Mutating a minibinder against a Pseudochrobactrum phage tail terminator-like protein

The starting design is a 77-residue minibinder that lays four strands against its target, a phage tail terminator-like protein from Pseudochrobactrum. All structures and effects on binding described here come from computation, not experiment.

Target sequence: MNVDLIIYEALLEQLKIVSFAPHKVDIAWPGTDYKPKAGVPYLRPSVLPNTTRSPFLSLEAENHYLGLFQVLICDVSGSGGIKAREIAGRITQAFARGSVITRDNVSIHVGASPTVGNDMQEPDRLIVPVTIPYFSFA

Starting binder: GEIIALDPNFIFFIQDPKDGSYIFFAAAQKDGDKWKVEVTLFKLSSKKAKPIGTKEAEVKDSSNIIEEIKKLMEELQ

Co-folded model of the target and the binder:
């Protein structure tokens, strides 16, 4: 069983089923050549597993997994950030603290409230990061 | 306590309780001039975790985050 792959797929699939209606929102899936469309916000998800061991962690290393699921909301410039914040709200609700995602008998838990980070202004886009801490015991 | 830092604006930990039936998950997020600390106690059952309590606090100095996490863990027990 490839637990890291199962977690990766579970987090992305959970994001895929989030409704952003009435907004049209694309997802730039990892490893694809997504081309941004004028006027359309898109999400850039990343799974950042933590391979660094804390000296205070007492669980069997091969039986626990933790990391960050980061979703960059790439909104169109000039919107004032309201649409990005609405999109962020939908993501934070879908990944609320204590929610559980199950795939192939692996349970992935959201360990703390997702956070919405500071805006990053780019020429064509307003970038709003959402960070979701997760863990699993497989 | 268990301390794992993955992001300079977001610190979280996992700690196994003494009897192995519980785990603490802690996160600290910088919020302006302060740090918001959140600790949740999860009950473990067959490799699943169920949240059974959460405590939150603010600290002014990042050097106090670990101490605050320990306080919140004690309050949850």
């Amino acid at each position: 069983m490839n637990v890291d792959l199962i977690i990766y797929e579970a987090l992305l699939e959970q994001l895929k089923i989030v409704s952003f209606a009435p907004h049209k929102v694309d997802i730039a899936w990892p490893g694809t050549d997504y081309k941004p469309k004028a006027g359309v916000p898109y999400l850039r998800p990343s799974v950042l597993p933590n391979t660094t061991r804390s000296p205070f962690l007492s669980l069997e290393a091969e039986n626990h997994y933790l990391g960050l699921f980061q979703v960059l909301i790439c909104d169109v410039s000039g919107s004032g950030g309201i649409k990005a914040r609405e999109i962020a709200g939908r993501i934070t609700q879908a990944f609320a603290r204590g929610s559980v995602i199950t795939r192939d008998n692996v349970s992935i838990h959201v360990g703390a409230s997702p956070t919405v980070g500071n805006d990053m202004q780019e020429p064509d886009r307003l970038i709003v990061p959402v960070t979701i801490p997760y863990f699993s015991f497989a | 306590g268990e301390i794992i830092a993955l992001d300079p604006n977001f610190i979280f930990f996992i700690q196994d309780p003494k009897d192995g039936s519980y785990i603490f998950f802690a996160a600290a997020q910088k919020d302006g001039d302060k740090w918001k600390v959140e600790v949740t106690l999860f009950k473990l059952s067959s490799k699943k975790a169920k949240p059974i309590g959460t405590k939150e606090a603010e600290v002014k100095d990042s050097s106090n985050i670990i101490e605050e996490i320990k306080k919140l863990m004690e309050e949850l027990q």

The binder's Phe10, Phe12, Ile14, Ile23, Phe25, Phe42 and Leu44 cover a largely nonpolar surface that includes target Leu66, Leu68, Pro133, Phe135 and Phe137. Binder Glu38 forms a salt bridge with target Arg97 and hydrogen bonds with target Ser113. Each mutant is made from the running best, initially this design, and compared with it. Only improvements carry forward.

Binder Leu6 sits in a loop with no steady target contact. What does L6E do?

Result: The modelled interaction is about the same. The binder shifts, but the glutamate finds no lasting partner either.

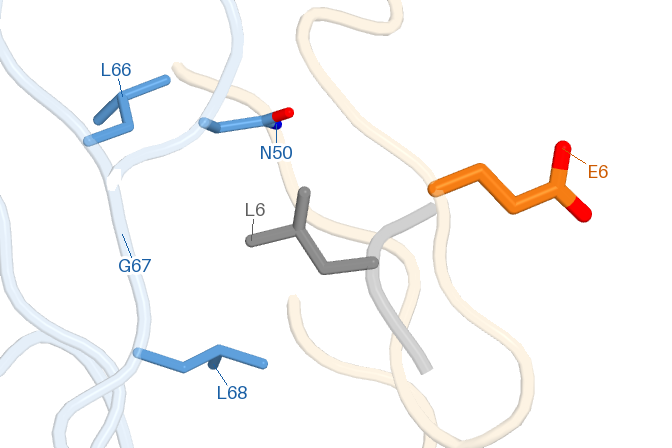
L6E near target Asn50, Leu66 and Leu68, with the old side chain gray, the new one orange and target residues blue. Each close-up shows one of several predicted models, with close polar atoms joined by dashes; the discussion ignores those that don't recur across predictions.

Binder Phe12, on strand 1, touches target Leu68 and Pro133, while binder Phe25, on strand 2, covers target Gly111, Ala112, Pro133 and Phe135. How does F12L+F25N fare?

Result: The pair is expected to hurt badly, and the binder can no longer be placed reliably. Removing both rings probably strips away too much nonpolar packing, though neither mutation can be blamed separately.

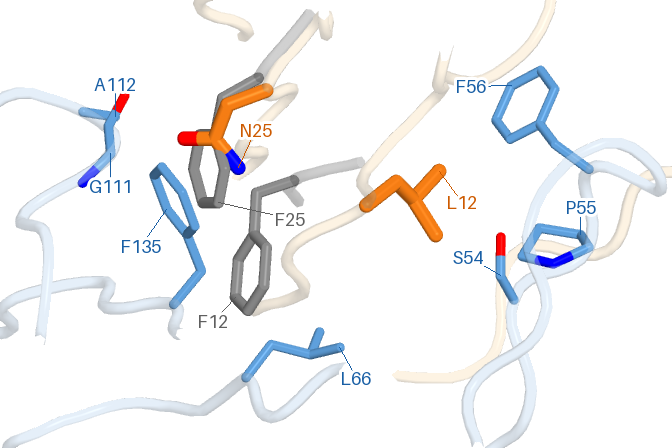
F12L+F25N, with target Pro55, Phe56, Leu66, Gly111, Ala112 and Phe135.

On strand 3, binder Phe42 rests against target Gly111 and Phe135. What follows from F42W?

Result: The modelled interaction gets weaker. Tryptophan keeps those contacts and adds target Gly98, His109 and Val110, so the contacts alone do not explain the loss. The larger ring may fit less comfortably.

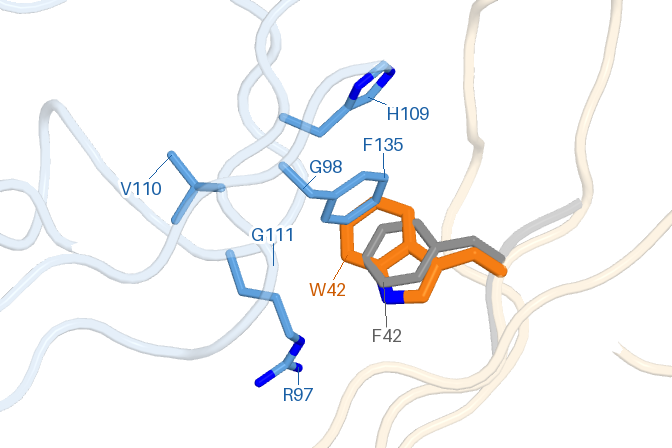
F42W among target Gly98, His109, Val110, Gly111 and Phe135.

The binder's loop residue Ile3 has no regular partner, and its Ile14, on strand 1, meets target Leu57, Leu66 and Phe135. What is the effect of I3T+I14L?

Result: Predicted binding hardly changes. Binder Thr3 grazes target Leu72, and binder Leu14 touches target Leu66, Phe135 and Phe137. Strand 1 loses some contacts elsewhere, but leucine seems a fair substitute for isoleucine.

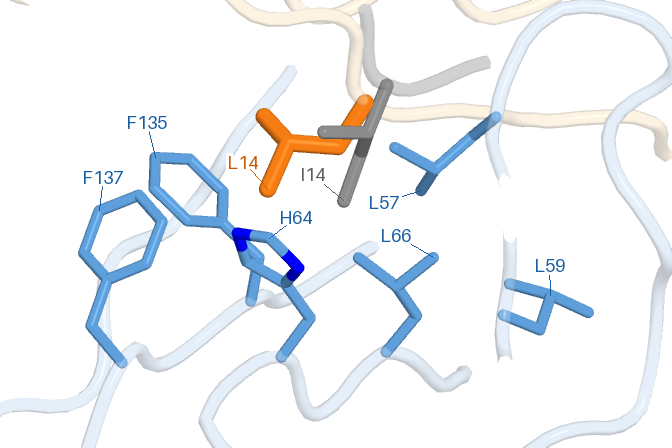
I14L beside target Leu57, Leu66, Phe135 and Phe137.

Neither Pro8 nor Ile11, on the binder's first strand, consistently touches the target. What happens with P8L+I11Y?

Result: The modelled interaction gets stronger, and this mutant becomes the running best. Binder Leu8 makes no steady contact, while the new tyrosine lies against target Leu68 and Pro133. As the pose shifts, binder Asn9 gains a hydrogen bond to target Thr115, binder Phe13 reaches target Leu66 and Phe135, and binder Phe10 and Phe12 give up contacts. Neighbouring side chains on a strand point opposite ways, so strand 1 appears to present its other face. The tyrosine, the backbone freedom gained by removing proline, or both could be responsible.

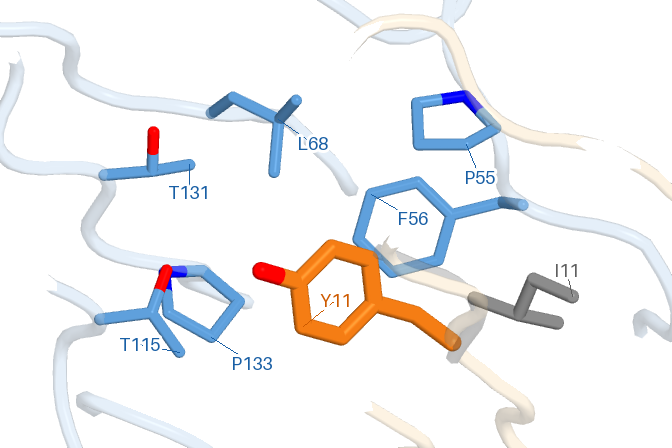
I11Y with target Leu68, Thr115, Thr131 and Pro133.

Binder Ile23, on strand 2, touches target Phe137. Binder Thr54, on strand 4, leans on target Arg97 and hydrogen bonds to it. How does I23L+T54S compare?

Result: These mutations are expected to hurt. The binder shifts, the leucine meets target Phe135 instead, and the serine keeps the hydrogen bond but loses the packing. Either loss of a beta-branched side chain could loosen the fit.

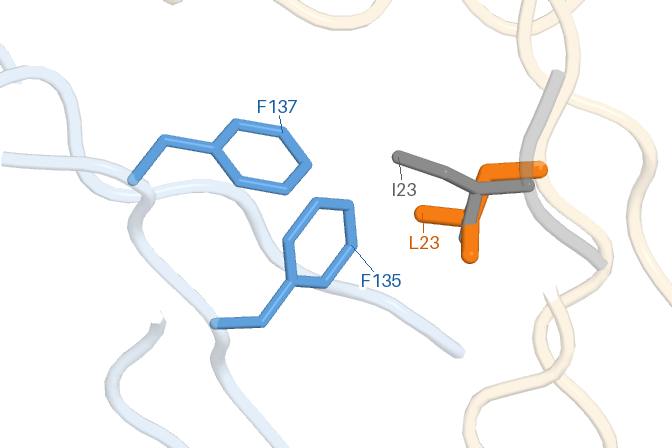
I23L next to target Phe135 and Phe137.

Binder Phe13, on strand 1, now contacts target His64, Leu66, Phe135 and Phe137, while binder Ile3 remains unengaged. What does I3Q+F13L do?

Result: The modelled interaction holds roughly level. The glutamine finds no partner, and the leucine trades target His64 for Leu57 while keeping the other contacts. A smaller nonpolar side chain apparently serves here.

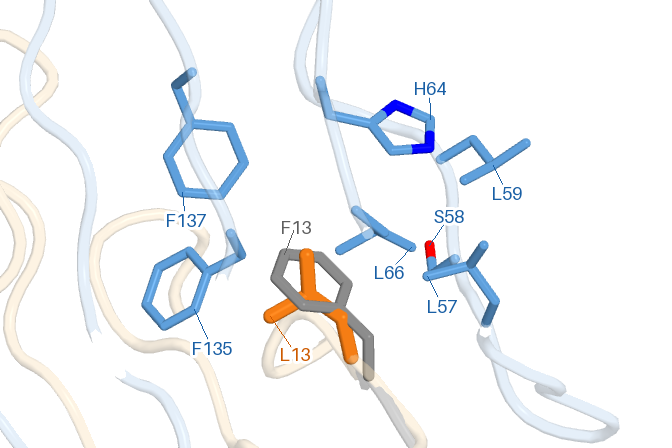
F13L among target Leu57, His64, Leu66, Phe135 and Phe137.

Binder Phe10 now lacks steady contact, and binder Pro51, on strand 4, sits against target Gly98. What comes of F10G+P51Y?

Result: The modelled interaction gets much weaker. The glycine makes no contact, and the tyrosine still touches target Gly98. In a shifted pose, binder Glu56 gains a salt bridge with target Arg97, but binder Asn9 loses its hydrogen bond to target Thr115. Glycine may destabilize strand 1, or replacing proline may reshape strand 4.

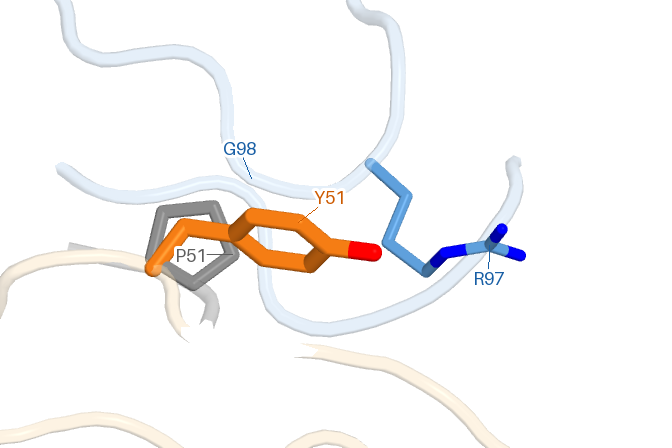
P51Y beside target Arg97 and Gly98.

In the running best, binder Phe42 covers target Gly98, Gly111 and Phe135. How does F42Q fare?

Result: This is expected to hurt severely, and no reliable binding arrangement emerges. A flexible polar side chain probably cannot replace a flat ring lying over glycine backbone and an aromatic neighbour.

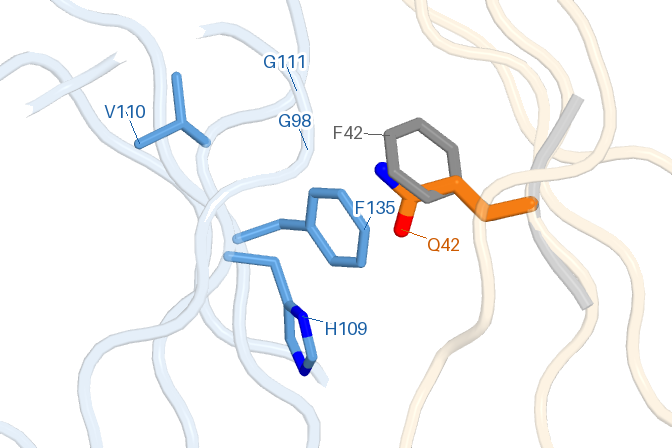
F42Q laid onto the earlier design's pose, with target Gly98, Gly111 and Phe135.

Binder Ala49, on strand 4, makes a backbone hydrogen bond to target His109 and nestles against that residue and target Phe135. What about A49G?

Result: The modelled interaction weakens sharply. The backbone bond survives but the packing goes, and the binder shifts, its Thr40 gaining a hydrogen bond to target Arg97. Alanine's methyl group likely both fills a small space and steadies the strand.

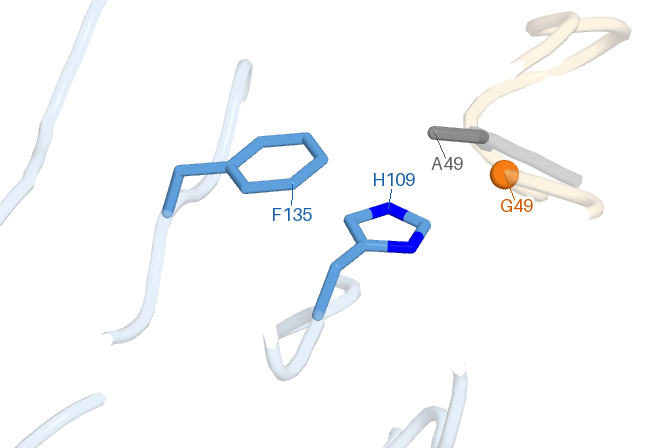
A49G with target His109 and Phe135.

Binder Leu6 now brushes target Arg53, and binder Phe10 has no steady partner. What is the effect of L6D+F10W?

Result: The pair is expected to make little difference. Neither new side chain engages the target, although the pose shifts and binder Tyr11 picks up target Thr131. Position 10 seems to accept another aromatic residue.

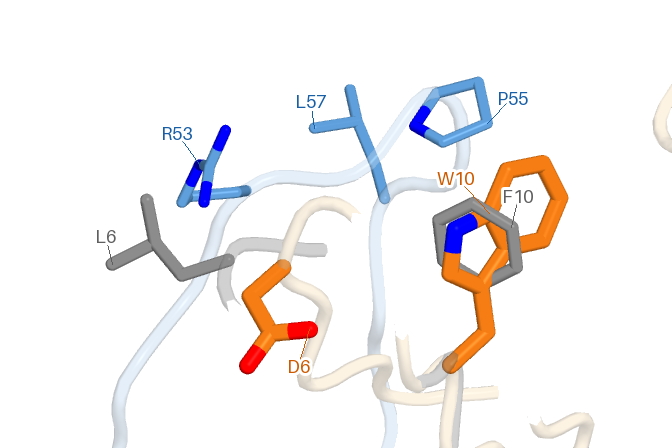
L6D+F10W near target Arg53, Pro55 and Leu57.

What happens when F42V replaces the binder ring that lies over target Gly98, Gly111 and Phe135?

Result: The modelled interaction becomes far weaker, leaving the binder's placement uncertain. Valine is nonpolar but short, which suggests that this site needs reach and shape as well as hydrophobicity.

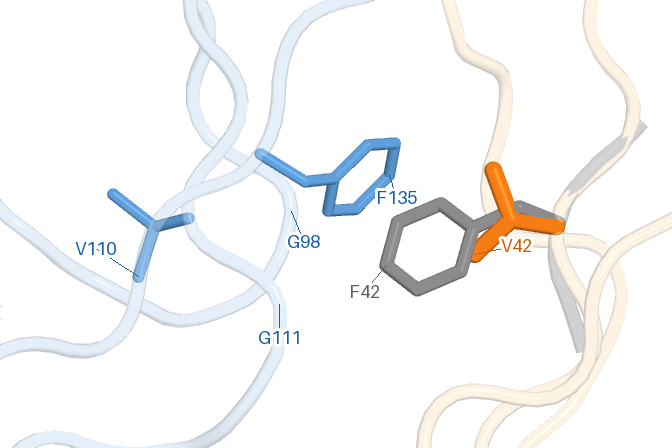
F42V laid onto the earlier design's pose, with target Gly98, Val110, Gly111 and Phe135.

Binder Ala49 adjoins target His109 and Phe135, and binder Thr54 bonds to target Arg97. How does A49Q+T54D compare?

Result: Together they are expected to hurt greatly. The binder adopts a different pose, with the glutamine hydrogen bonding to target Ser46 and the backbone of target Arg44 and Gln70, and the aspartate left without a partner. Glutamine may be too large for the alanine site, though its effect is not isolated.

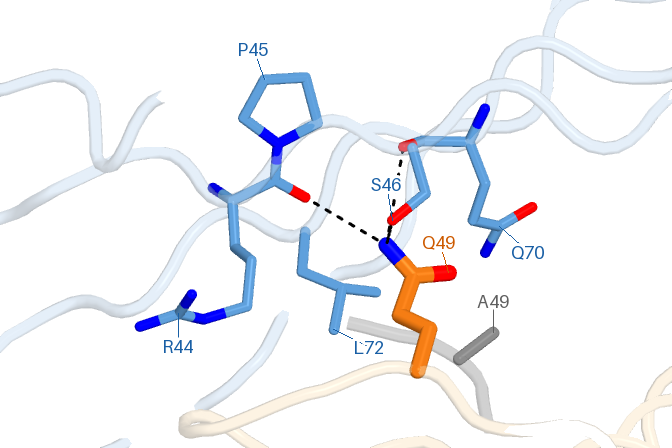
A49Q with the old binder laid onto the new pose, near target Arg44, Ser46, Gln70 and Leu72.

With binder Leu6 lightly touching target Arg53, what does L6E do in the present running best?

Result: Predicted binding is essentially unchanged. Despite their opposite charges, the glutamate forms no lasting contact with the arginine, so this loop position appears to contribute little.

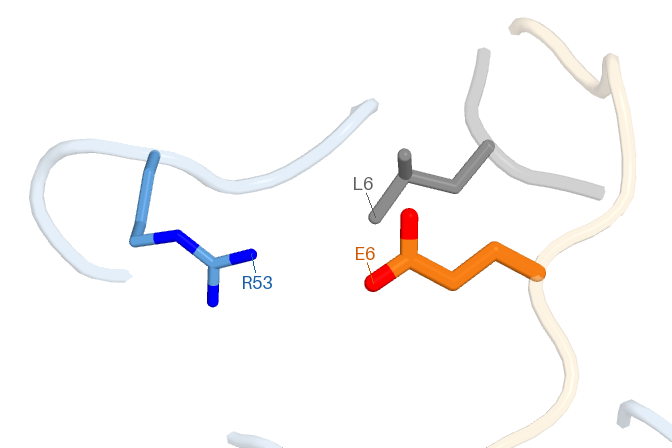
L6E near target Arg53.

Binder Tyr11 lies against target Leu68 and Pro133. What follows from Y11W?

Result: The modelled interaction gets much weaker. The binder shifts and the tryptophan makes no steady contact. Its double ring probably cannot settle where tyrosine's single ring does.

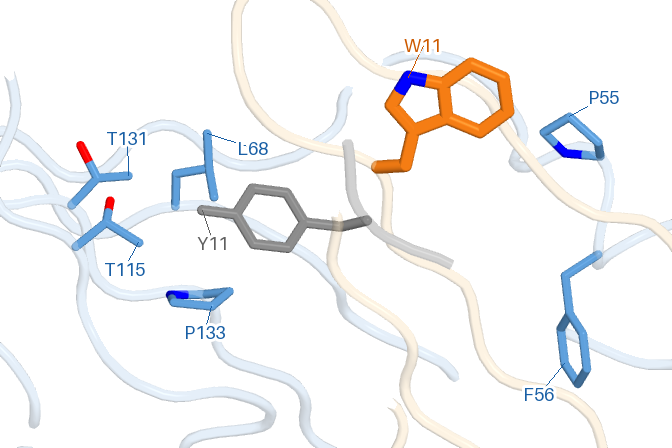
Y11W with target Leu68, Thr115, Thr131 and Pro133.

Binder Leu44, on strand 3, touches target Phe137. How does L44K fare?

Result: The mutation is expected to help, and it joins the running best. Lysine keeps the contact with target Phe137 and adds a salt bridge with target Glu62. Its hydrocarbon stem likely stands in for leucine while its charged tip supplies the gain.

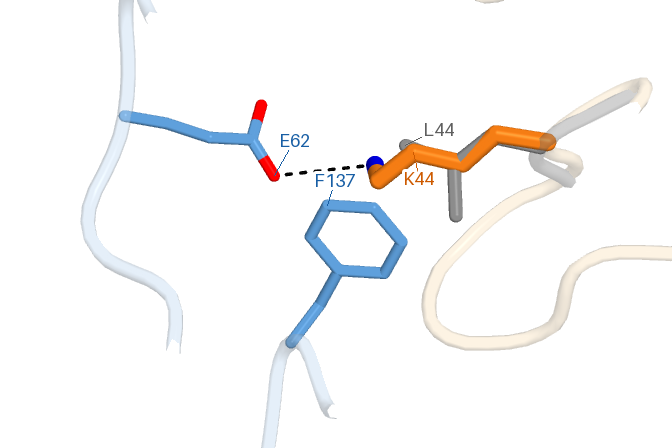
L44K with target Glu62 and Phe137.

The binder's loop residue Asp7 has no regular partner, and its Phe42 still covers target Gly98, Gly111 and Phe135. What does D7Q+F42W do?

Result: A much weaker modelled interaction follows. The pose shifts, the glutamine skims target Gly117 and Asn118, and the tryptophan again spreads onto target His109 and Val110. F42W probably contributes, given its earlier result alone, but the larger loss could reflect D7Q or the changed background.

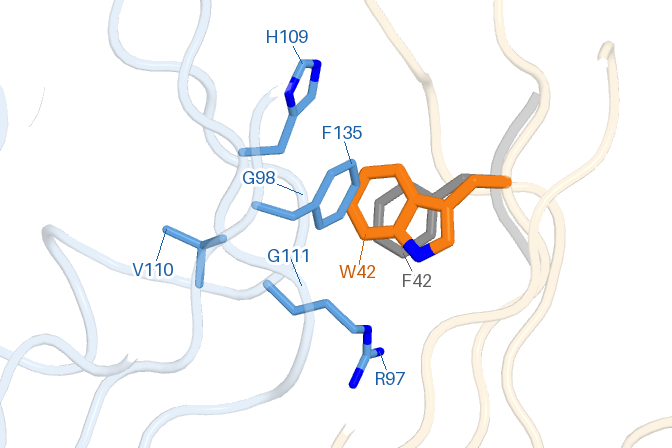
F42W beside target Gly98, His109, Val110, Gly111 and Phe135.

The best design overall carries P8L+I11Y+L44K. Its interface is confidently predicted, and its modelled interaction is far stronger than that of the starting design.

Final binder: GEIIALDLNFYFFIQDPKDGSYIFFAAAQKDGDKWKVEVTLFKKSSKKAKPIGTKEAEVKDSSNIIEEIKKLMEELQ

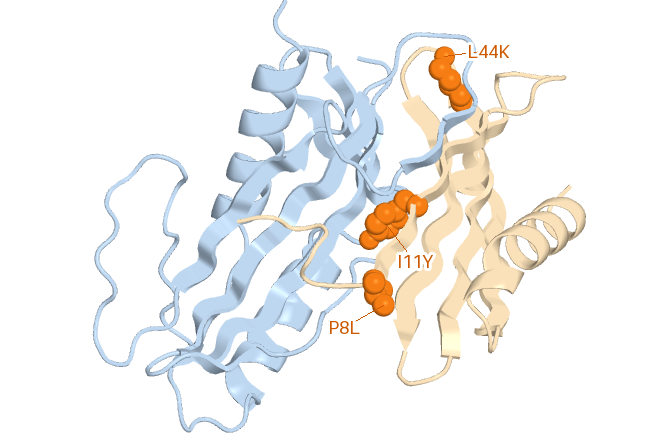
The final complex, with the target pale blue, the binder pale orange and the side chains changed by P8L+I11Y+L44K as orange spheres.

Against this target, the predictions favor closely fitted nonpolar packing supported by polar pairs. They prefer binder Phe42 over target Gly98, Gly111 and Phe135, binder Ala49 against target His109 and Phe135, and binder Tyr11, introduced with Leu8, on target Leu68 and Pro133. At binder position 44 they favor lysine, which reaches both target Phe137 and Glu62.

The binder's Phe25, Ile23, Pro51 and Thr54 look worth keeping, although the evidence comes only from paired mutations. Its Glu38 and Asn9 supply polar contacts whose importance is untested. Leucine appears acceptable at binder positions 13 and 14, and loop positions 3 and 6 tolerate polar residues. The predictions argue against tryptophan at 11 or 42, a short or polar side chain at 42, and glycine at 49, with less certain warnings against a bulky residue at 49 and glycine at 10.